An antibody Fv modelled against Hsp15

The binder covered a patch of Hsp15, a heat shock protein from Alphaproteobacteria, where largely nonpolar strand residues lie beside the end of a helix and loops bearing polar and basic side chains. All structures and outcomes here came from computation, and none from experiment.

Target sequence: MDKWLWQARFFKTRSLAARQVSAGHVRVNATKITKASTQISPGDVLTFPQGNTIRVVKIDALAKRRGPAPEAQTLYIDMTPEAAPQSPRVGPRPTKKDRRDLDAFRED

Starting design: VH: QVQLQQSGAEVMKPGASVKISCKGTGYDFLANFIEWVKQRPGHGLERIGEIMPLLGMTNYNEKFRGKATFTADKSSKTAYMQLSSLTSEDSAVYYCARIDNQEGGLAYWGQGTSVTVSS VL: DVLMTQTPLSLPVSLGDQASISCRSSQSSQDDDGINFLEWYLQKPGQSPKLLIYKASNRASGVPDRFSGSGSGTDFTLKISRVEAEDLGVYYCFQKLESVDTFGGGTKLEIK

The predicted pose of the binder on its target:
């Protein structure tokens, strides 16, 4: 779980991803999980907060490495609904904006 | 402001079904789980389960599986709980609630819906 | 199945007293990283429950510092350093670990 969240670039570091999971912020499908090592598979839906929004992503593939943002975006389908006004979207869903929001959330 | 507005009190006959609504405003309704909680006089609070409106994903307390059914209407931003085969043990106040994503606790509650099952 | 036991069931106090409410879980509320998924709620007469404490010891936004939570694993305590009239009502503990989210039976804080 934590490794995939890091490889998909939802968190800056793997230890940040692990802390988000152990803090009880991540759900697999409908189930809140707290073990950062929880196994996940393609087809699972992850739900987790990012700044003032809730991310909803469907796992498309498991990663072999932490690649650049375009490669990371191929790992999932972003199902996050369009929320109340926030930073403008510029091309493919969640890139540098997601990183800044996650970092701000964790530093809080 | 996050607000959860519930439907009004219901008086029902045994064996009937009732549907309680919870309209969520001031937040991203689709991606946030709605919790349902029962309060019977003398029994305190009991978690029934939850629904994520976007995908209709649900998590039920096994005690309520088959008794409660959750649905949501995305366009009206309203979650529903249907209670089937009503008995006097279903007479209670029912709350909807939502977690605060920073704190993780149920920080936002509806006003409650009273259901009375009378013979 | 998790059994949540609160003591006492009723706690009569005078205004200004310290109050202490216990919550015991039949299973640990602590995850592998030592985080305790235990919450405290206050329900005042005629009102919806209000979150006071999350993760055993953290006060929710807007909760006065006279409220404090402590404990770990299976045994938890809510303390009120100086009871005020607005603190009267029923207090519930709530365990949220995995799919066994369970409320305690409640403790009524009332005037002597």
């Amino acid at each position: 779980m934590d490794k995939w969240l890091w490889q998909a670039r939802f968190f800056k570091t793997r230890s940040l991803a692990a802390r988000q999971v152990s803090a009880g912020h991540v759900r697999v499908n409908a189930t809140k999980i707290t073990k950062a090592s929880t196994q996940i598979s393609p087809g699972d839906v992850l739900t987790f907060p990012q700044g003032n929004t809730i991310r909803v992503v469907k796992i498309d593939a498991l990663a072999k490495r932490r690649g650049p943002a375009p490669e990371a975006q191929t790992l999932y389908i972003d199902m996050t609904p369009e929320a109340a006004p926030q930073s403008p979207r510029v091309g493919p869903r969640p890139t540098k904006k997601d990183r800044r929001d996650l970092d701000a959330f964790r530093e809080d | 402001q996050v607000q959860l507005q519930q439907s009004g009190a219901e008086v029902m006959k045994p064996g009937a079904s009732v549907k309680i609504s919870c309209k969520g405003t001031g937040y991203d309704f689709l991606a946030n789980f709605i919790e349902w909680v029962k309060q019977r006089p003398g029994h305190g609070l009991e978690r029934i389960g939850e629904i994520m409106p976007l995908l209709g994903m649900t998590n039920y307390n096994e005690k309520f599986r088959g008794k409660a059914t959750f649905t949501a209407d995305k366009s009206s931003k309203t979650a529903y709980m249907q209670l089937s085969s009503l008995t006097s043990e279903d007479s209670a106040v029912y709350y909807c609630a939502r977690i605060d994503n920073q704190e993780g606790g149920l920080a936002y509650w509806g006003q409650g819906t009273s259901v009375t099952v009378s013979s | 199945d998790v059994l949540m036991t609160q003591t006492p069931l009723s706690l009569p106090v005078s205004l200004g007293d310290q109050a202490s409410i216990s919550c015991r879980s039949s299973q640990s509320s602590q995850d592998d990283d030592g985080i305790n998924f235990l919450e405290w709620y206050l329900q005042k007469p005629g009102q919806s429950p209000k979150l006071l404490i999350y993760k055993a010891s953290n006060r929710a936004s807007g909760v006065p510092d006279r409220f404090s939570g402590s404990g770990s694993g299976t045994d938890f305590t809510l303390k009120i350093s100086r009871v005020e009239a607005e603190d009267l009502g029923v207090y519930y503990c709530f365990q949220k670990l995995e799919s066994v989210d369970t409320f305690g039976g409640g403790t009524k804080l009332e005037i002597k």

H: and L: mark the binder's heavy and light chains, and unprefixed residues belong to the target. Numbering is sequential along each chain. Each round was built on the incumbent, the best design so far, and compared with it.

Round 1 combined H:L54I and L:D33M. H:Leu54, in CDR-H2, lay against Val56 and Pro81, while L:Asp33, in CDR-L1, hydrogen-bonded to Ser22. The variant was predicted to bind far more weakly and had no reliable pose. Methionine cannot reproduce aspartate's hydrogen bond, and isoleucine branches closer to the backbone than leucine, so either change could have hurt.

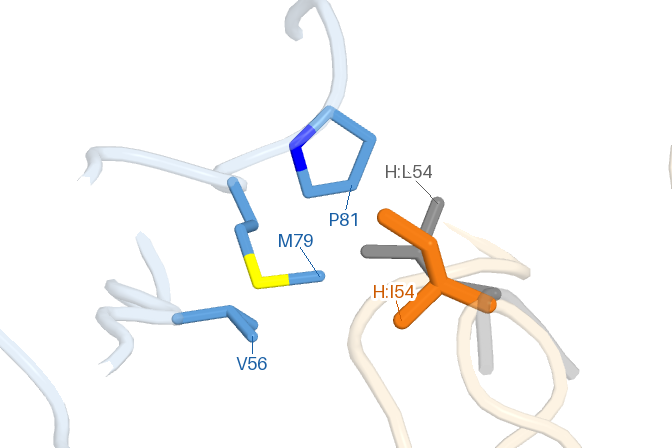
H:L54I near Val56, Met79 and Pro81, with the old side chain gray, the new one orange and target residues blue. Each close-up shows one of several predicted models, with close polar atoms joined by dashes; the text counts only contacts that most of the models share.

Round 2 made H:L30P and H:F33I in CDR-H1, where H:Leu30 touched Pro81 and H:Phe33 rested on Arg27 and Ala30. The pair came out far behind in the prediction, with its placement uncertain. Proline may have distorted the loop, and isoleucine lacks the flat ring that suits an arginine neighbour.

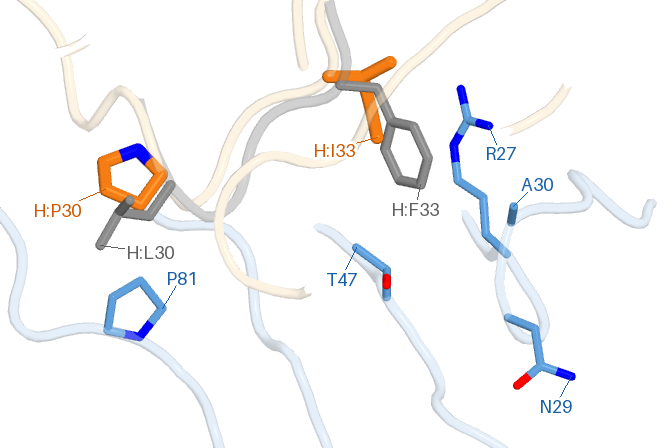
H:F33I and H:L30P overlaid on the earlier pose, near Arg27, Ala30 and Pro81.

Round 3 replaced the same phenylalanine through H:F33K and added L:I35V, shortening a residue that contacted Ser22. This was a much poorer predicted binder, without a dependable pose. A positive charge beside Arg27 was a plausible cause, though the valine was not tested alone.

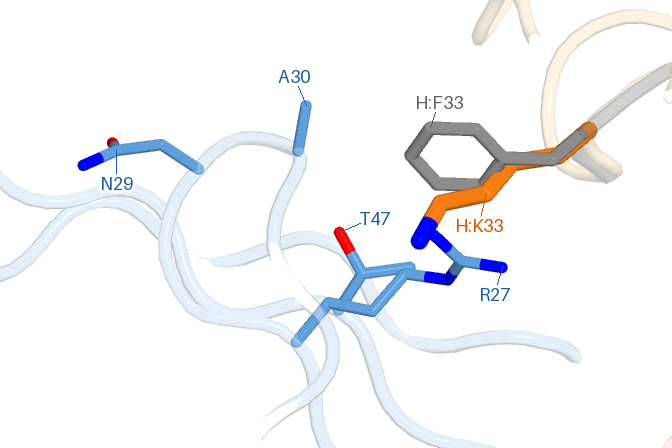
H:F33K overlaid on the earlier pose, near Arg27 and Ala30.

Round 4 tried H:N32H alone, at a CDR-H1 residue that only grazed Ile54. It was predicted to weaken binding greatly, and no trustworthy pose emerged. So marginal a contact does not explain that, but the asparagine may have supported the loop's shape.

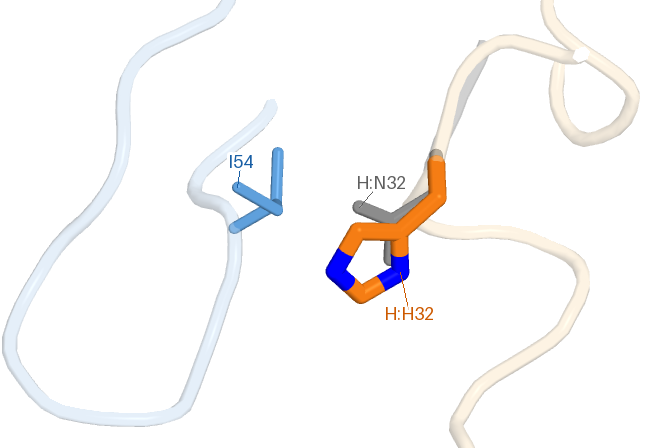
H:N32H overlaid on the earlier pose, near Ile54.

Round 5 introduced H:L55W and L:D32W. H:Leu55 sat against Val45 and Met79, whereas L:Asp32 hardly reached Lys35. The result was far inferior by the score and could not be placed with confidence. Tryptophan may have been too bulky at either site.

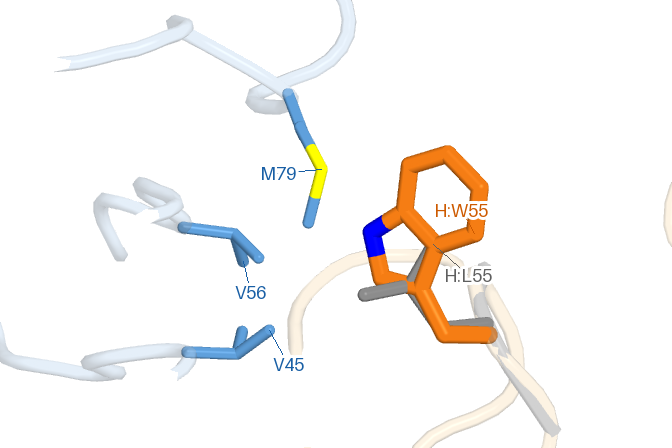
H:L55W beside Val45, Val56 and Met79.

Round 6 revisited that leucine with H:L55H, alongside L:L97I at a CDR-L3 residue that brushed Thr34. Predicted binding was again much weaker, and the pose unresolved. A polar ring probably suited Val45 and Met79 poorly, although the light-chain substitution may have contributed.

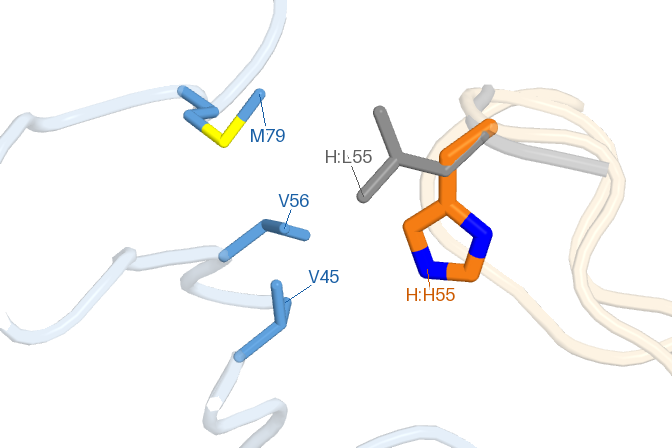
H:L55H overlaid on the earlier pose, near Val45 and Met79.

Round 7 tested H:N101M in CDR-H3, where the asparagine contacted only Ile54. The variant was predicted to bind more tightly and became the incumbent. Methionine kept Ile54 and also reached Arg27, Thr47 and Pro49, suggesting that a longer, flexible, nonpolar chain filled space that asparagine had left open. Nearby, H:Phe33 picked up Thr47, and H:Gln102 gained contact with Pro49 and a hydrogen bond from its backbone to His25. A close approach between the like charges of L:Lys96 and Lys32 also disappeared.

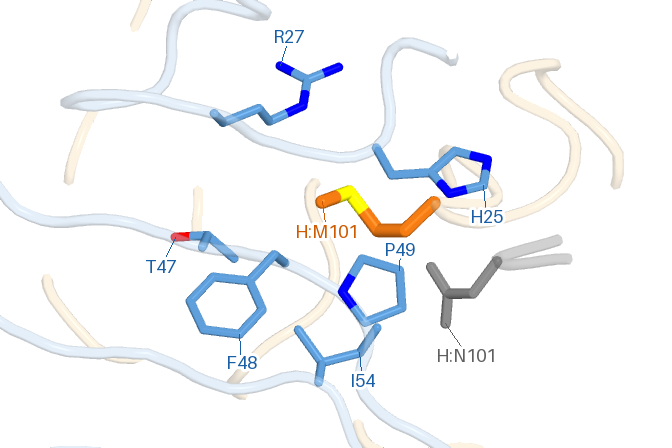
H:N101M among Arg27, Thr47, Pro49 and Ile54.

Round 8 paired H:F33R with H:E50I. The phenylalanine now touched Arg27, Ala30 and Thr47, and H:Glu50 formed a salt bridge with Arg27. The prediction put this variant far behind and gave no credible pose. Removing Arg27's acidic partner while setting another arginine beside it probably made the site repulsive.

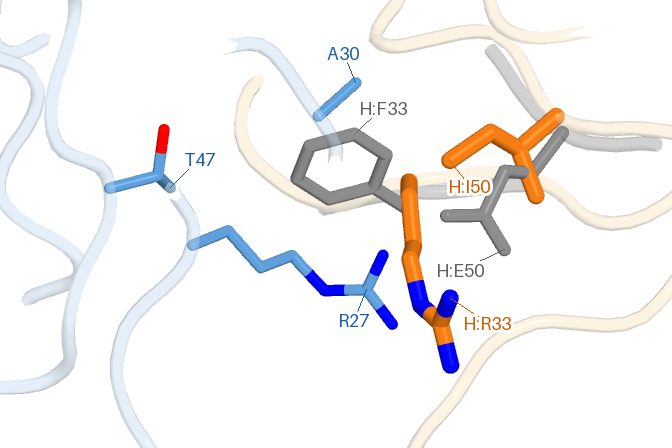
H:F33R and H:E50I overlaid on the earlier pose, near Arg27, Ala30 and Thr47.

Round 9 brought in H:L55V, at the leucine on Val45 and Met79, and L:L97E, at the one skimming Lys32 and Thr34. Together they were predicted to weaken binding sharply. Valine retained Met79 but lost Val45, and the glutamate found no lasting partner. Leucine's size and nonpolar character seemed to suit H:55, though each replacement there had come with a second substitution.

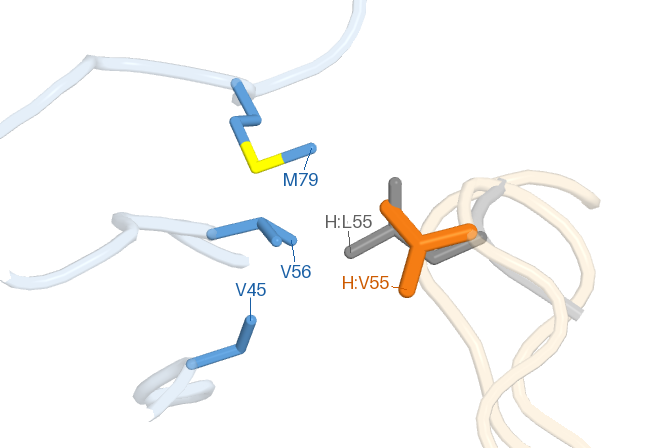
H:L55V beside Val45, Val56 and Met79.

Round 10 combined H:F33M with the reversion H:M101N, changing two residues that both contacted Arg27 and Thr47. The design was far inferior by the score, with no settled pose. The reversion presumably surrendered the packing gained in round 7. Since the starting design had held a pose with that asparagine, losing the ring probably mattered too.

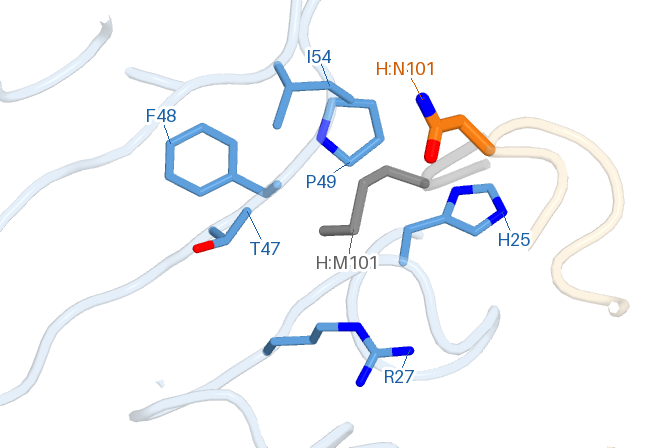
H:M101N among Arg27, Thr47, Pro49 and Ile54.

Round 11 made H:A31T and L:D101Y. H:Ala31 touched Ile54 and Pro81, while L:Asp101, in CDR-L3, had no consistent target contact. This was a better predicted binder, and both substitutions were kept. Threonine added Val56 to alanine's contacts, and the tyrosine lightly brushed Arg27 and Lys32. Fuller packing on the strand may have helped, but the two contributions could not be separated.

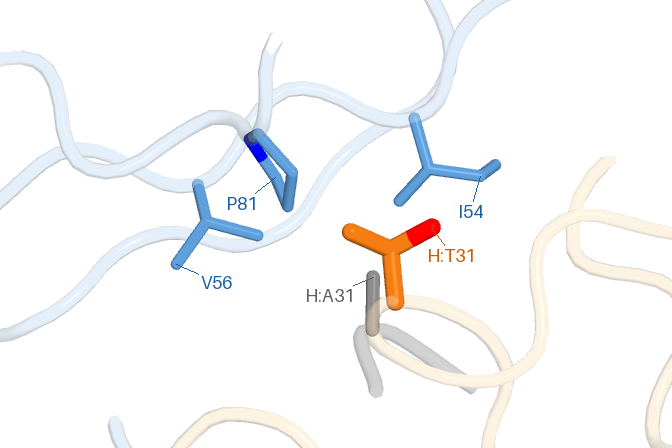
H:A31T beside Ile54, Val56 and Pro81.

Round 12 changed CDR-L1 with L:D33N and L:F37Y. The aspartate hydrogen-bonded to Ser22, and the phenylalanine lay on Ala23, Gly24 and Thr34. The variant came out behind in the prediction. Asparagine bonded to the Thr34 backbone instead, while tyrosine bonded to the Ser22 backbone and kept only Thr34 of its former contacts. L:Ile35 lost its contact with Ala23, and L:Lys96 again approached Lys32. The new hydrogen bonds apparently did not make up for the lost packing and renewed repulsion.

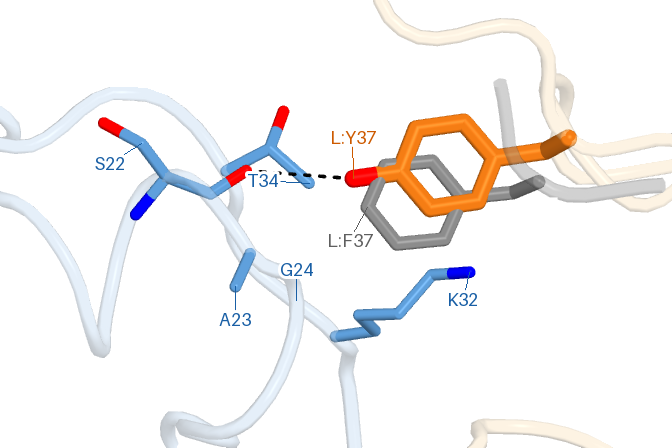
L:F37Y near Ser22, Ala23, Gly24 and Thr34.

Round 13 tried H:T31V, at the threonine on Ile54, Val56 and Pro81, with H:Q102M, at the glutamine engaging His25 and Pro49. Predicted binding was essentially unchanged, so the incumbent stayed. Valine made the same contacts as threonine, suggesting that shape mattered more there than the hydroxyl. Methionine preserved the backbone hydrogen bond and added packing on His25, to no evident benefit.

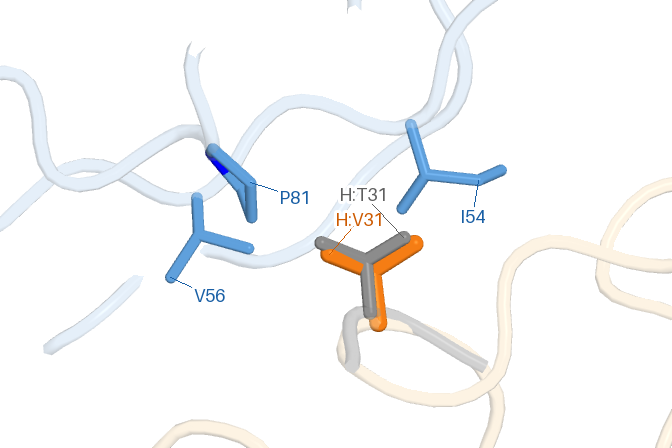
H:T31V beside Ile54, Val56 and Pro81.

Round 14 put together H:L54I and L:I35V, at residues contacting Val56 and Pro81, and Ala23, respectively. It gave a poorer predicted binder. Isoleucine lost Val56, and valine left Ala23 and merely grazed Ser22. H:Met52 took over Thr47 from H:Phe33, and L:Asp31 gained Thr34. Reduced nonpolar packing was the likely cost. The milder setback hinted that L:D33M and H:F33K had contributed in rounds 1 and 3, although the background now differed.

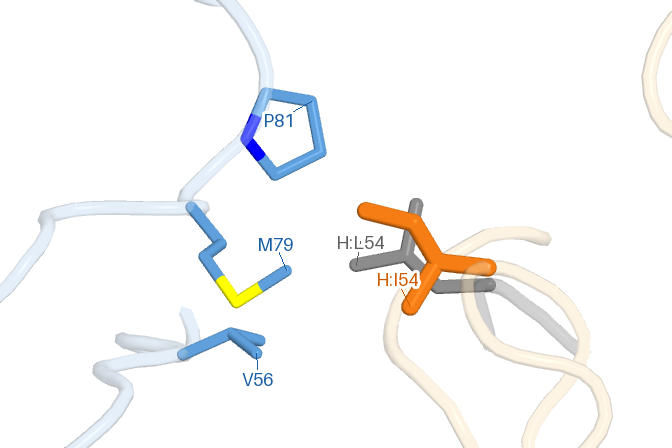
H:L54I near Val56, Met79 and Pro81.

Round 15 introduced H:Q102W and L:D31N. The glutamine touched Pro49 and bonded through its backbone to His25, while the aspartate scarcely met Ser22 and Thr34. The pair was predicted to strengthen binding and became the incumbent. Tryptophan kept both interactions, spread over Asn52, Thr53, Ile54 and Arg89, and hydrogen-bonded to the Gly51 backbone. Asparagine bonded to both the side chain and backbone of Ser22. The pose shifted, and H:Glu103 met Pro92. The broad indole and the amide, which can donate hydrogen bonds, were both plausible contributors.

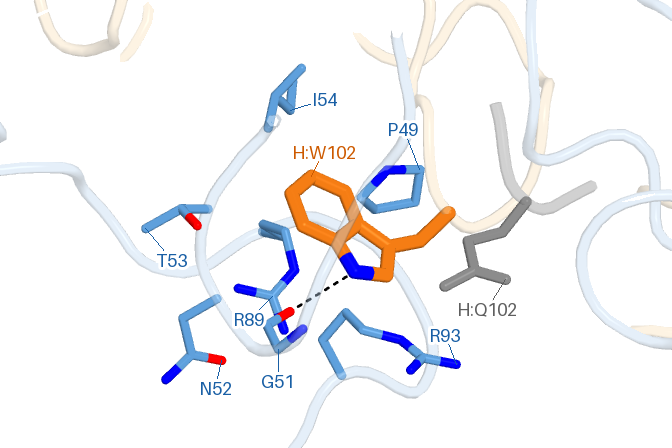
H:Q102W among Pro49, Gly51, Asn52, Thr53, Ile54 and Arg89.

Round 16 tested H:I99L, at a CDR-H3 residue in faint contact with Arg27. It came out level in the prediction and was not kept. Leucine touched Arg27 just as lightly, so exchanging these isomers probably changed little.

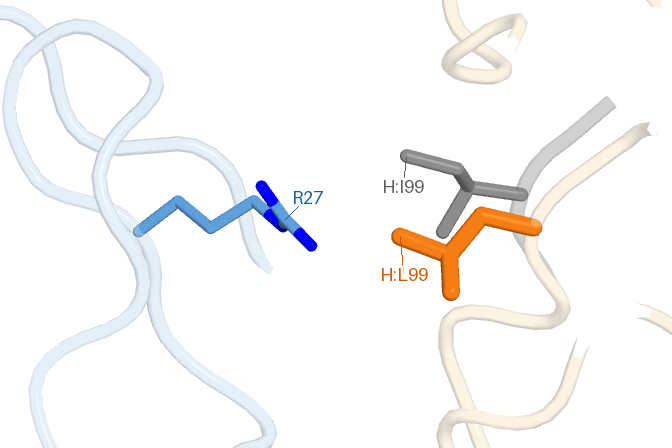
H:I99L near Arg27.

The best design was therefore that of round 15, carrying H:A31T, H:N101M, H:Q102W, L:D31N and L:D101Y. It had a confidently modelled interface and was predicted to bind far more tightly than the starting design.

Final design: VH: QVQLQQSGAEVMKPGASVKISCKGTGYDFLTNFIEWVKQRPGHGLERIGEIMPLLGMTNYNEKFRGKATFTADKSSKTAYMQLSSLTSEDSAVYYCARIDMWEGGLAYWGQGTSVTVSS VL: DVLMTQTPLSLPVSLGDQASISCRSSQSSQNDDGINFLEWYLQKPGQSPKLLIYKASNRASGVPDRFSGSGSGTDFTLKISRVEAEDLGVYYCFQKLESVYTFGGGTKLEIK

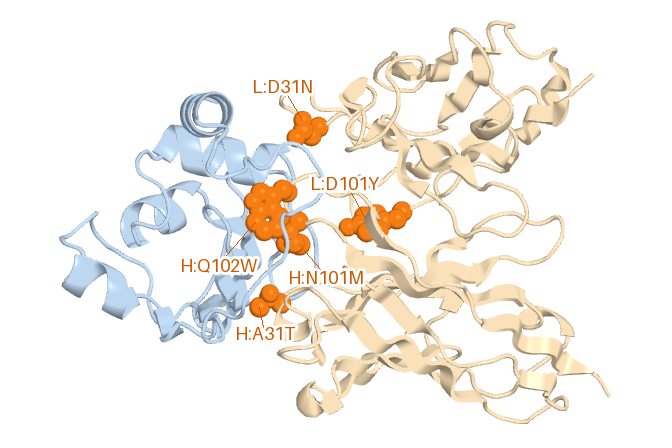
The final complex, with the target pale blue, the binder pale orange and side chains that differ from the start as orange spheres.

Against this target, the predictions favored nonpolar coverage of Val45, Thr47, Pro49, Ile54, Val56, Met79 and Pro81. That meant methionine at H:101, the only gain isolated by a single substitution, leucines at H:54 and H:55, and threonine or valine at H:31. The best design also had a broad tryptophan at H:102. Arg27 was best served by the ring of H:Phe33 and the charge of H:Glu50. At the helix end, the predictions preferred hydrogen-bonding partners for Ser22 at L:31 and L:33, with L:Ile35 and L:Phe37 covering Ala23. They argued against positive charge beside Arg27, shortening or reshaping well-fitted nonpolar side chains, and assuming that a lightly contacting residue such as H:Asn32 was free to change.